Interviewer: The target is bifunctional autolysin from Eggerthella lenta, possibly just one domain of it.

Target sequence: MRDRSQRLHWIETLIGKDRQEARRNNALVIPTDDGDMAIAFSSIVEVVAASRVQPLALLPEQFCGVLFRGNELAPIVDTRAPDTGPGHVVLVEGEGCLLGLQFYGTPYVVDLDETEHALLAIERRPSFPSETLPLLDIDAVAKALLALD

Starting minibinder: RRRRRTRPVRAFLRFFRGILDIIEGNDGDDDELLRFLLERVDRFGFRMPRRSGVSPRQARLYAKLLKLFIRRLLSSDNRVEAVEQVRRVFDRAA

The predicted pose of the binder on its target:
Amino acid sequence: MRDRSQRLHWIETLIGKDRQEARRNNALVIPTDDGDMAIAFSSIVEVVAASRVQPLALLPEQFCGVLFRGNELAPIVDTRAPDTGPGHVVLVEGEGCLLGLQFYGTPYVVDLDETEHALLAIERRPSFPSETLPLLDIDAVAKALLALD
Amino acid sequence: RRRRRTRPVRAFLRFFRGILDIIEGNDGDDDELLRFLLERVDRFGFRMPRRSGVSPRQARLYAKLLKLFIRRLLSSDNRVEAVEQVRRVFDRAA
């Protein structure tokens, strides 16, 4: 668990214009059932509380609901991480689509240029090295959602 | 001062509410109803970017979600309860 100032740092880093002025190759690391996963800051729109998700029972099992934000509606995918803390949704954009990933616990920020990482499609990987951080391919996730049916 | 463009979420909610009304009022064949509703959703998805400024891919995502909802609502064992749950969720939208 990161200390309190580190938690506040990731929030401050995401607020405002980090997408527009970032000189670093930062990623947000979220806990999931499949372990920690990184999401590039360039794909992140916002992080919001999971309490804002509207549950819908009629969606396929990977979805936990939808989120209404301003003039946009986003489907929310459940990462099924252990419930060890407050729930959050990281809203991301891929292929011109807004969507969200629900996670629980405390995320942290890494510099991808200083972190061993490998790009991961939405399909599960069979194994992982302990030092390699999966980087989630948000465009691939969006393409998979557009391919449903 | 007059607004001509409908906000994307409001347009989506108005359309979906109309879909739910049609489902609740249907006394005919479910297969015909499904075909009719899916075609109507496709037309809505095609027109939404022009009317609201939402991207064509986002509108396509909305249309896919609507089609999933419609299929599952029509196959639901308790359609009235399922429609009520969906209405409750969407009535809370800003």

Designer: Every structure and every effect on binding here is computed, not measured.

Interviewer: In the first trial, what does mutating the binder with G18D + F46D + V89N + A93L do?

Designer: Predicted binding improves, and this becomes the baseline. In helix 4, V89 rests against target Q54 and L56; asparagine keeps both as partners and adds a hydrogen bond to the target's A57 backbone. L93 reaches target Q54 as well as the F68 that alanine touched. Neither aspartate makes steady contact, and some contacts with target N71 and F68 disappear elsewhere. The helix 4 pair plausibly helps, though neither is tested alone.

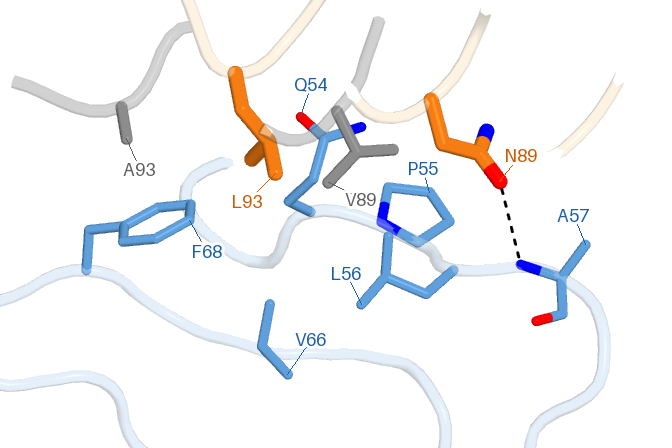
V89N and A93L beside target Q54, L56, A57 and F68, with old side chains gray, new ones orange and target residues blue. Throughout, dashed lines are the polar contacts of just the one model drawn; the text counts only contacts that most of the models share.

Interviewer: Is R60A worse at binding than that baseline?

Designer: No, it's predicted to be better, so it is kept. Arginine and alanine at this helix 3 position both only graze target L146, while binder V9 regains target N71. The long, charged side chain seems dispensable, but the contacts don't clearly explain the gain.

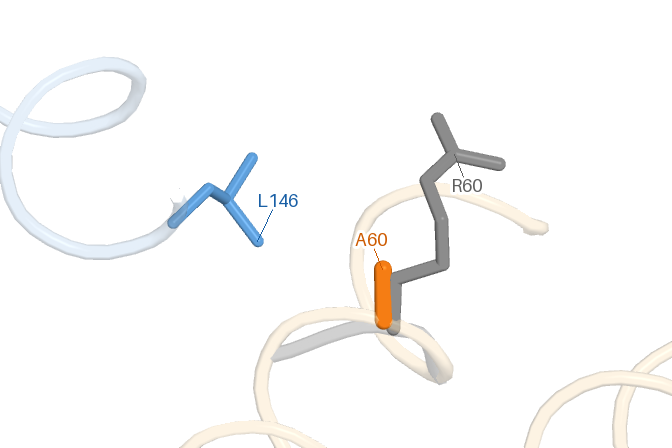
R60A next to target L146.

Interviewer: Is L61G a favourable change?

Designer: No, it's predicted to be strongly unfavourable and is dropped. In helix 3, L61 sits against target P75, C97 and L146. With glycine, no reliable bound arrangement emerges. Removing the side chain probably empties a hydrophobic contact, and glycine can also loosen a helix.

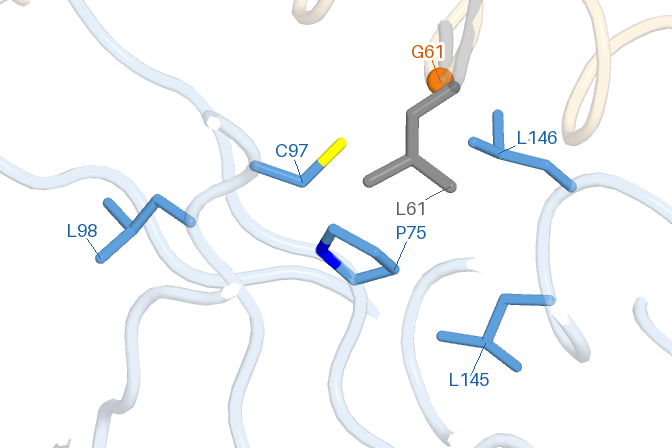
L61G laid onto the earlier design's pose, near target P75, C97 and L146.

Interviewer: How does F12Y + Y62K + L68Y change affinity?

Designer: It probably lowers it greatly, so the baseline stands. Binder F12 and Y62 both lean on target L73, and Y62 hydrogen-bonds to its backbone. Binder L68 meets target P60, L148 and D149. The variant cannot be placed with confidence. All three mutations add polarity to largely nonpolar contacts, and any could be responsible.

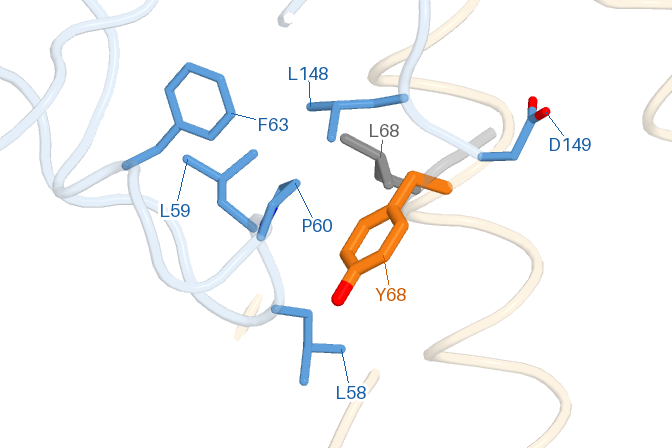
L68Y near target P60, L148 and D149.

Interviewer: Describe the effect of V9I on binding.

Designer: Binding suffers in the prediction, and valine stays. From helix 1, valine touches target F68, N71, E72 and L73; isoleucine keeps only F68 and L73. Binder N89 also loses its bond to target A57. Even one extra carbon may shift how the binder sits.

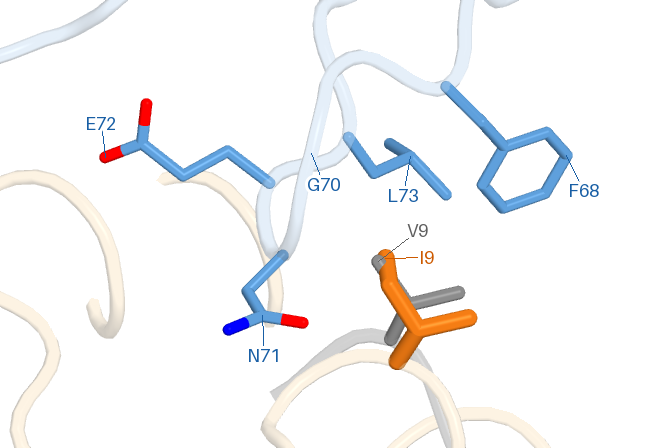
V9I beside target F68, N71, E72 and L73.

Interviewer: Does P8H + A60I + R72I bind worse than the baseline?

Designer: Yes, far worse by prediction, so it is discarded. H8 adds a hydrogen bond to the target's N71 backbone, and I60 makes fuller contact with target L146. But where binder R72 spans target L58, L59 and P60, isoleucine reaches only L58. Binder L61 and L68 also lose target L146 and L148, respectively. These losses may outweigh the additions.

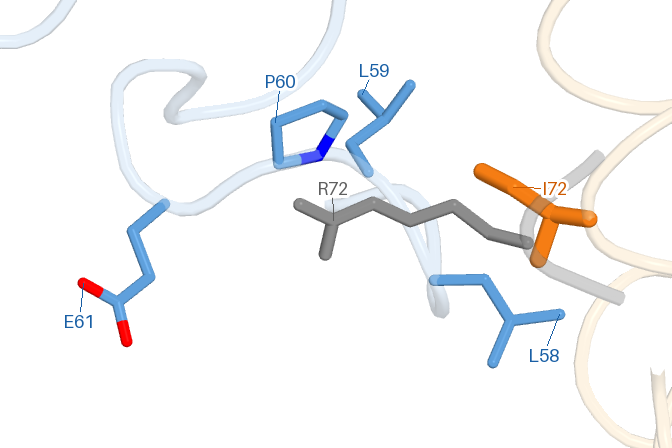
R72I near target L58, L59 and P60.

Interviewer: Would K64W + L65F + R72Q + N89D be favourable?

Designer: No, it's expected to be very unfavourable, and nothing carries forward. No dependable complex is predicted. In the baseline, K64 hydrogen-bonds to the backbone of target L146 and L148, L65 touches target P75, R72 lies along target L58 to P60, and N89 bonds to target A57. The rings may crowd the interface, and aspartate cannot donate a hydrogen bond as asparagine does, but the causes can't be separated.

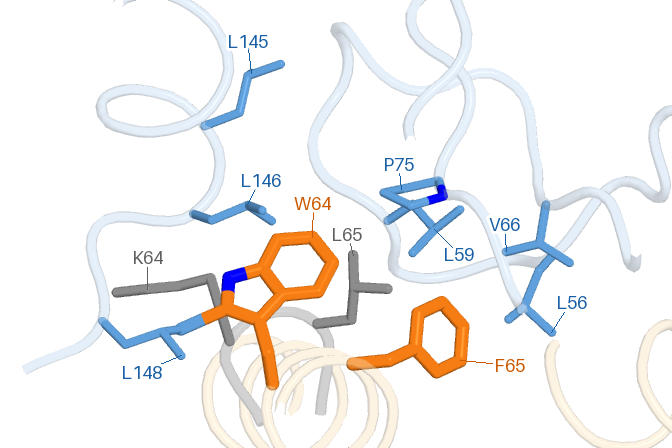
K64W and L65F near target P75, L146 and L148.

Interviewer: What does L68Y alone do to affinity?

Designer: It likely lowers it sharply, so leucine stays. Tyrosine keeps target P60 and gains L59, but gives up L148 and D149. Binder L61, K64 and R72 lose contacts too, suggesting that the ring disturbs the seating of helix 3. This mutation could by itself account for the earlier triple's poor showing, though that doesn't clear its partners.

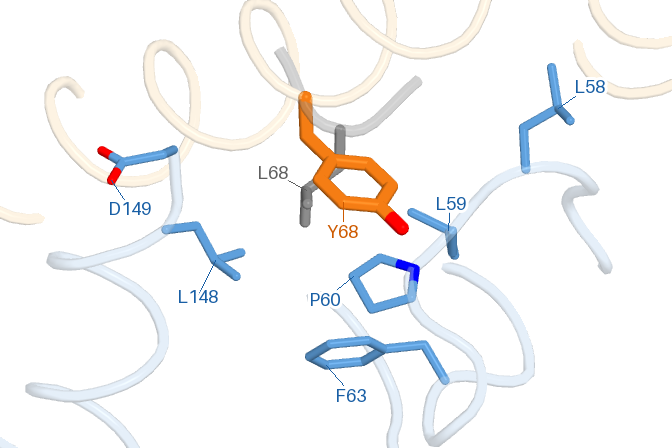
L68Y among target L59, P60, L148 and D149.

Interviewer: How would you characterise R7K + R57F + K64H?

Designer: Predicted binding suffers, and the baseline holds. At binder position 7, lysine loses arginine's contact with target N71. F57 spreads over target E95, C97, A142, K143 and L146, but sacrifices the salt bridge to E95. H64 keeps lysine's backbone bonds and adds one to target L145, yet no longer nestles against L148. Touching more residues need not make a better interface.

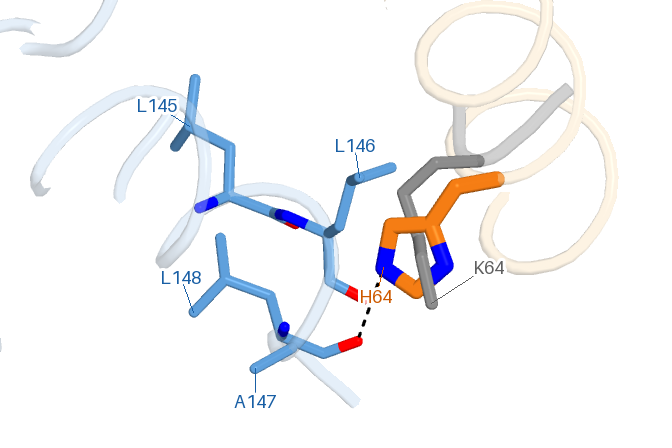
K64H beside target L145, L146 and L148.

Interviewer: Is R57K + V86Y + F90L a weaker binder than the baseline?

Designer: Yes, it's predicted to be weaker and is set aside. K57 preserves the salt bridge to target E95, and position 90 has no steady contact either way. V86 touches target L58; tyrosine extends to L56 and A57 and bonds to the A57 backbone. Meanwhile, binder N89 loses its hold on those two residues, so tyrosine may be displacing a useful neighbour.

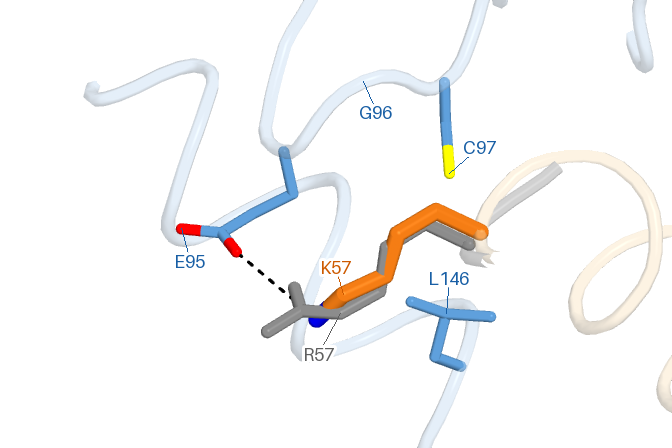
R57K near target E95.

Interviewer: Is T6G + F69Q + V80A a change for the better?

Designer: Yes, the prediction is favourable, and this is the new baseline. In helix 3, F69 touches only target L58. Glutamine lies against L56, L58 and L59 and hydrogen-bonds to the target's A57 backbone, while binder L65 gains target L59. G6 merely brushes target N71, and position 80 remains without steady contact. Glutamine is the likeliest contributor, since this loop offers both greasy side chains and accessible backbone.

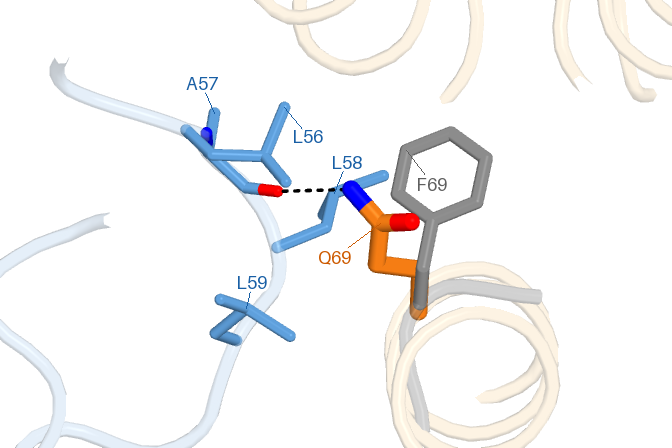
F69Q against target L56, A57, L58 and L59.

Interviewer: How is affinity affected by R2K + I22A + L74I?

Designer: It probably falls, so these are left behind. None of these positions steadily touches the target, before or after. Elsewhere, binder V9 and L65 lose contacts while Q58 and L61 gain some. Altered packing within the binder is possible, but the contacts don't settle it.

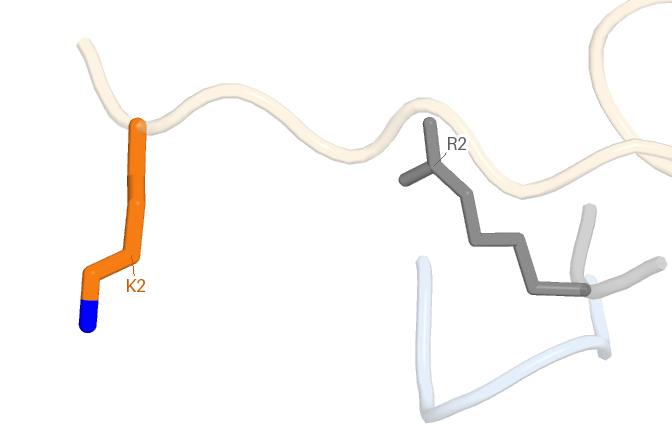
R2K, with the old binder laid onto the new pose and no target residue close enough to draw.

Interviewer: What is the effect of S55R + K64R + L65F + L73F?

Designer: Computed binding suffers badly, and the baseline is unchanged. Binder S55, in a loop, bonds to the target's G96 backbone; arginine trades that for salt bridges with target E72 and E93. R64 and F73 keep their predecessors' contacts. F65 adds target V66 to leucine's L59, F63 and P75, while binder Q69 loses target L58. Crowding or the lost backbone bond could be to blame.

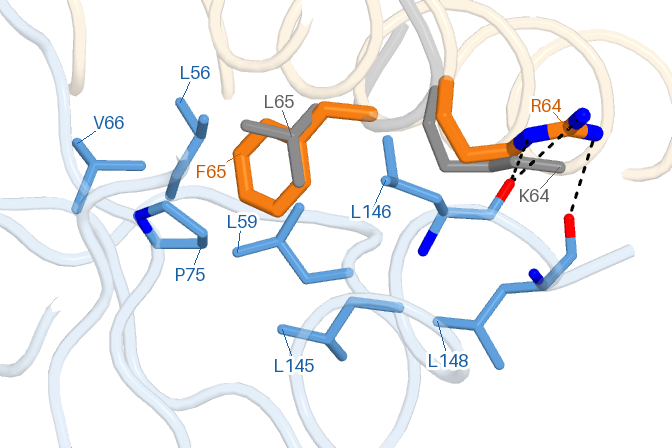
K64R and L65F near target L59, V66, P75, L146 and L148.

Interviewer: Does L93K fall short of the baseline?

Designer: Yes, its predicted binding is much worse, so leucine remains. Near the end of helix 4, L93 covers target Q54, V66 and F68. Lysine scarcely reaches Q54 and leaves the other two. That largely hydrophobic patch probably makes a poor home for a charge.

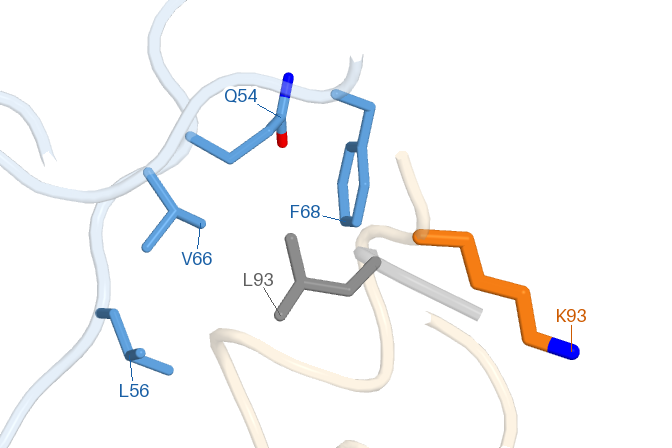
L93K near target Q54, V66 and F68.

Interviewer: Would you call Q58I favourable?

Designer: No, it's predicted to be highly unfavourable and isn't kept. From helix 3, binder Q58 hydrogen-bonds to the backbone of target L73 and L98, bridging two strands. Isoleucine's side chain can make neither bond, and no convincing bound structure results. The glutamine looks like a polar anchor.

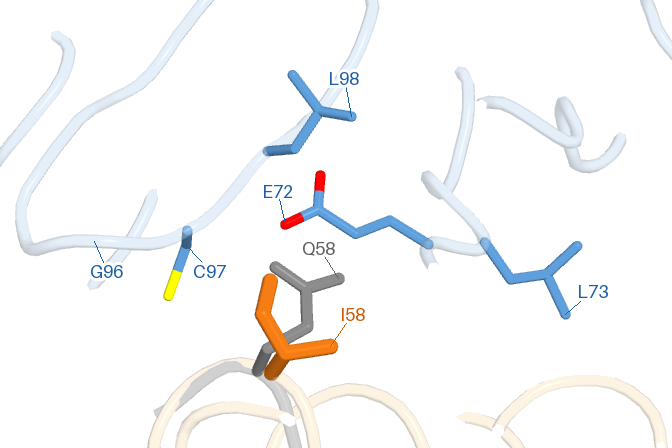
Q58I near target L73 and L98.

Interviewer: What happens to affinity with L20I + E81R + V86A?

Designer: It probably rises substantially, and this becomes the baseline. Positions 20 and 81 have no steady target contact in either form. V86 touches target A57 and L58, alanine only L58. Binder N89 now settles against target A57 and adds a bond to the P55 backbone, and binder F12 reaches target L56, although Q69 and Q85 each lose a contact. A smaller residue 86 may give N89 room, which fits the tyrosine result, but V86A isn't isolated.

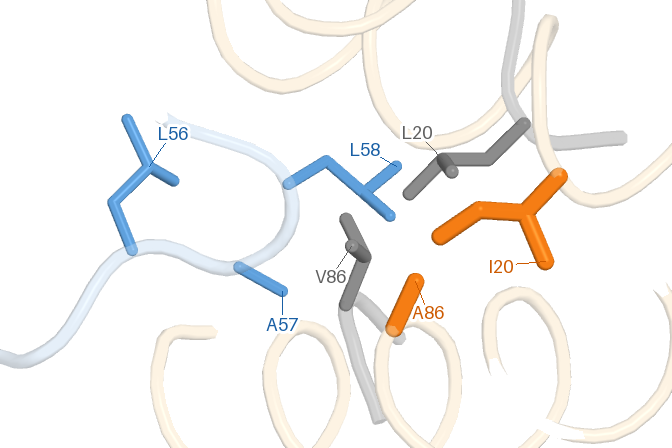
V86A and L20I with target L56, A57 and L58.

Interviewer: And how does F16V + K64A + L68F affect binding?

Designer: Modelled binding suffers heavily, so it is rejected. V16 hardly reaches the target L56 that phenylalanine covered. A64 still touches target L146 but loses both backbone bonds. Binder F68 gains target L58 and L59 while leaving F63 and D149, a drift resembling tyrosine's. Each could contribute.

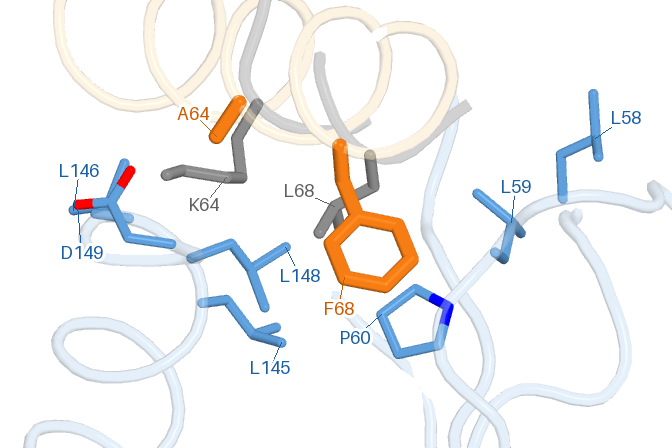
L68F and K64A near target L58, L59, P60, L146, L148 and D149.

Interviewer: Which design comes out best overall?

Designer: The one carrying T6G + G18D + L20I + F46D + R60A + F69Q + V80A + E81R + V86A + V89N + A93L. It is predicted to bind far better than the start, with a confidently modelled interface.

Final sequence: RRRRRGRPVRAFLRFFRDIIDIIEGNDGDDDELLRFLLERVDRFGDRMPRRSGVSPRQAALYAKLLKLQIRRLLSSDNRARAVEQARRNFDRLA

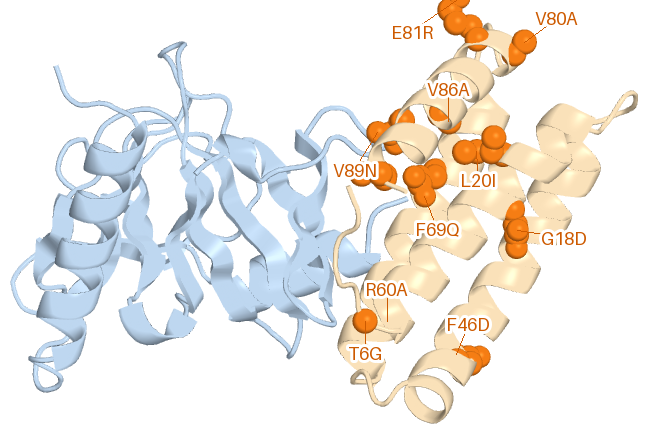
The final complex, with the target pale blue, the binder pale orange and side chains that differ from the start as orange spheres.

Interviewer: So what does this target want from a binder?

Designer: The predictions favour well-fitted hydrophobic side chains alongside polar ones that reach the target's backbone. Single mutations give the clearest evidence: Q58 bonding to target L73 and L98, L61 against target P75, C97 and L146, L68 between target P60 and L148, L93 on target Q54 and F68, and a compact V9 against target F68, E72 and L73. Alanine is preferred to arginine at binder position 60.

Combined mutations suggest more tentatively that Q69 and N89 should bond to the backbone around target A57, with a small residue at binder position 86. They also support keeping binder K64 for the backbone of target L146 and L148, R72 along target L58 and L59, a positive residue 57 facing target E95, and aromatic F12, F16 and Y62 over target L56 and L73.

On the binder, the predictions argue against glycine at 61, charge at 93, losing the amide at 58, enlarging 9, and rings at 68 or possibly 65. Extra contacts are a poor bargain when they come at the expense of these anchors.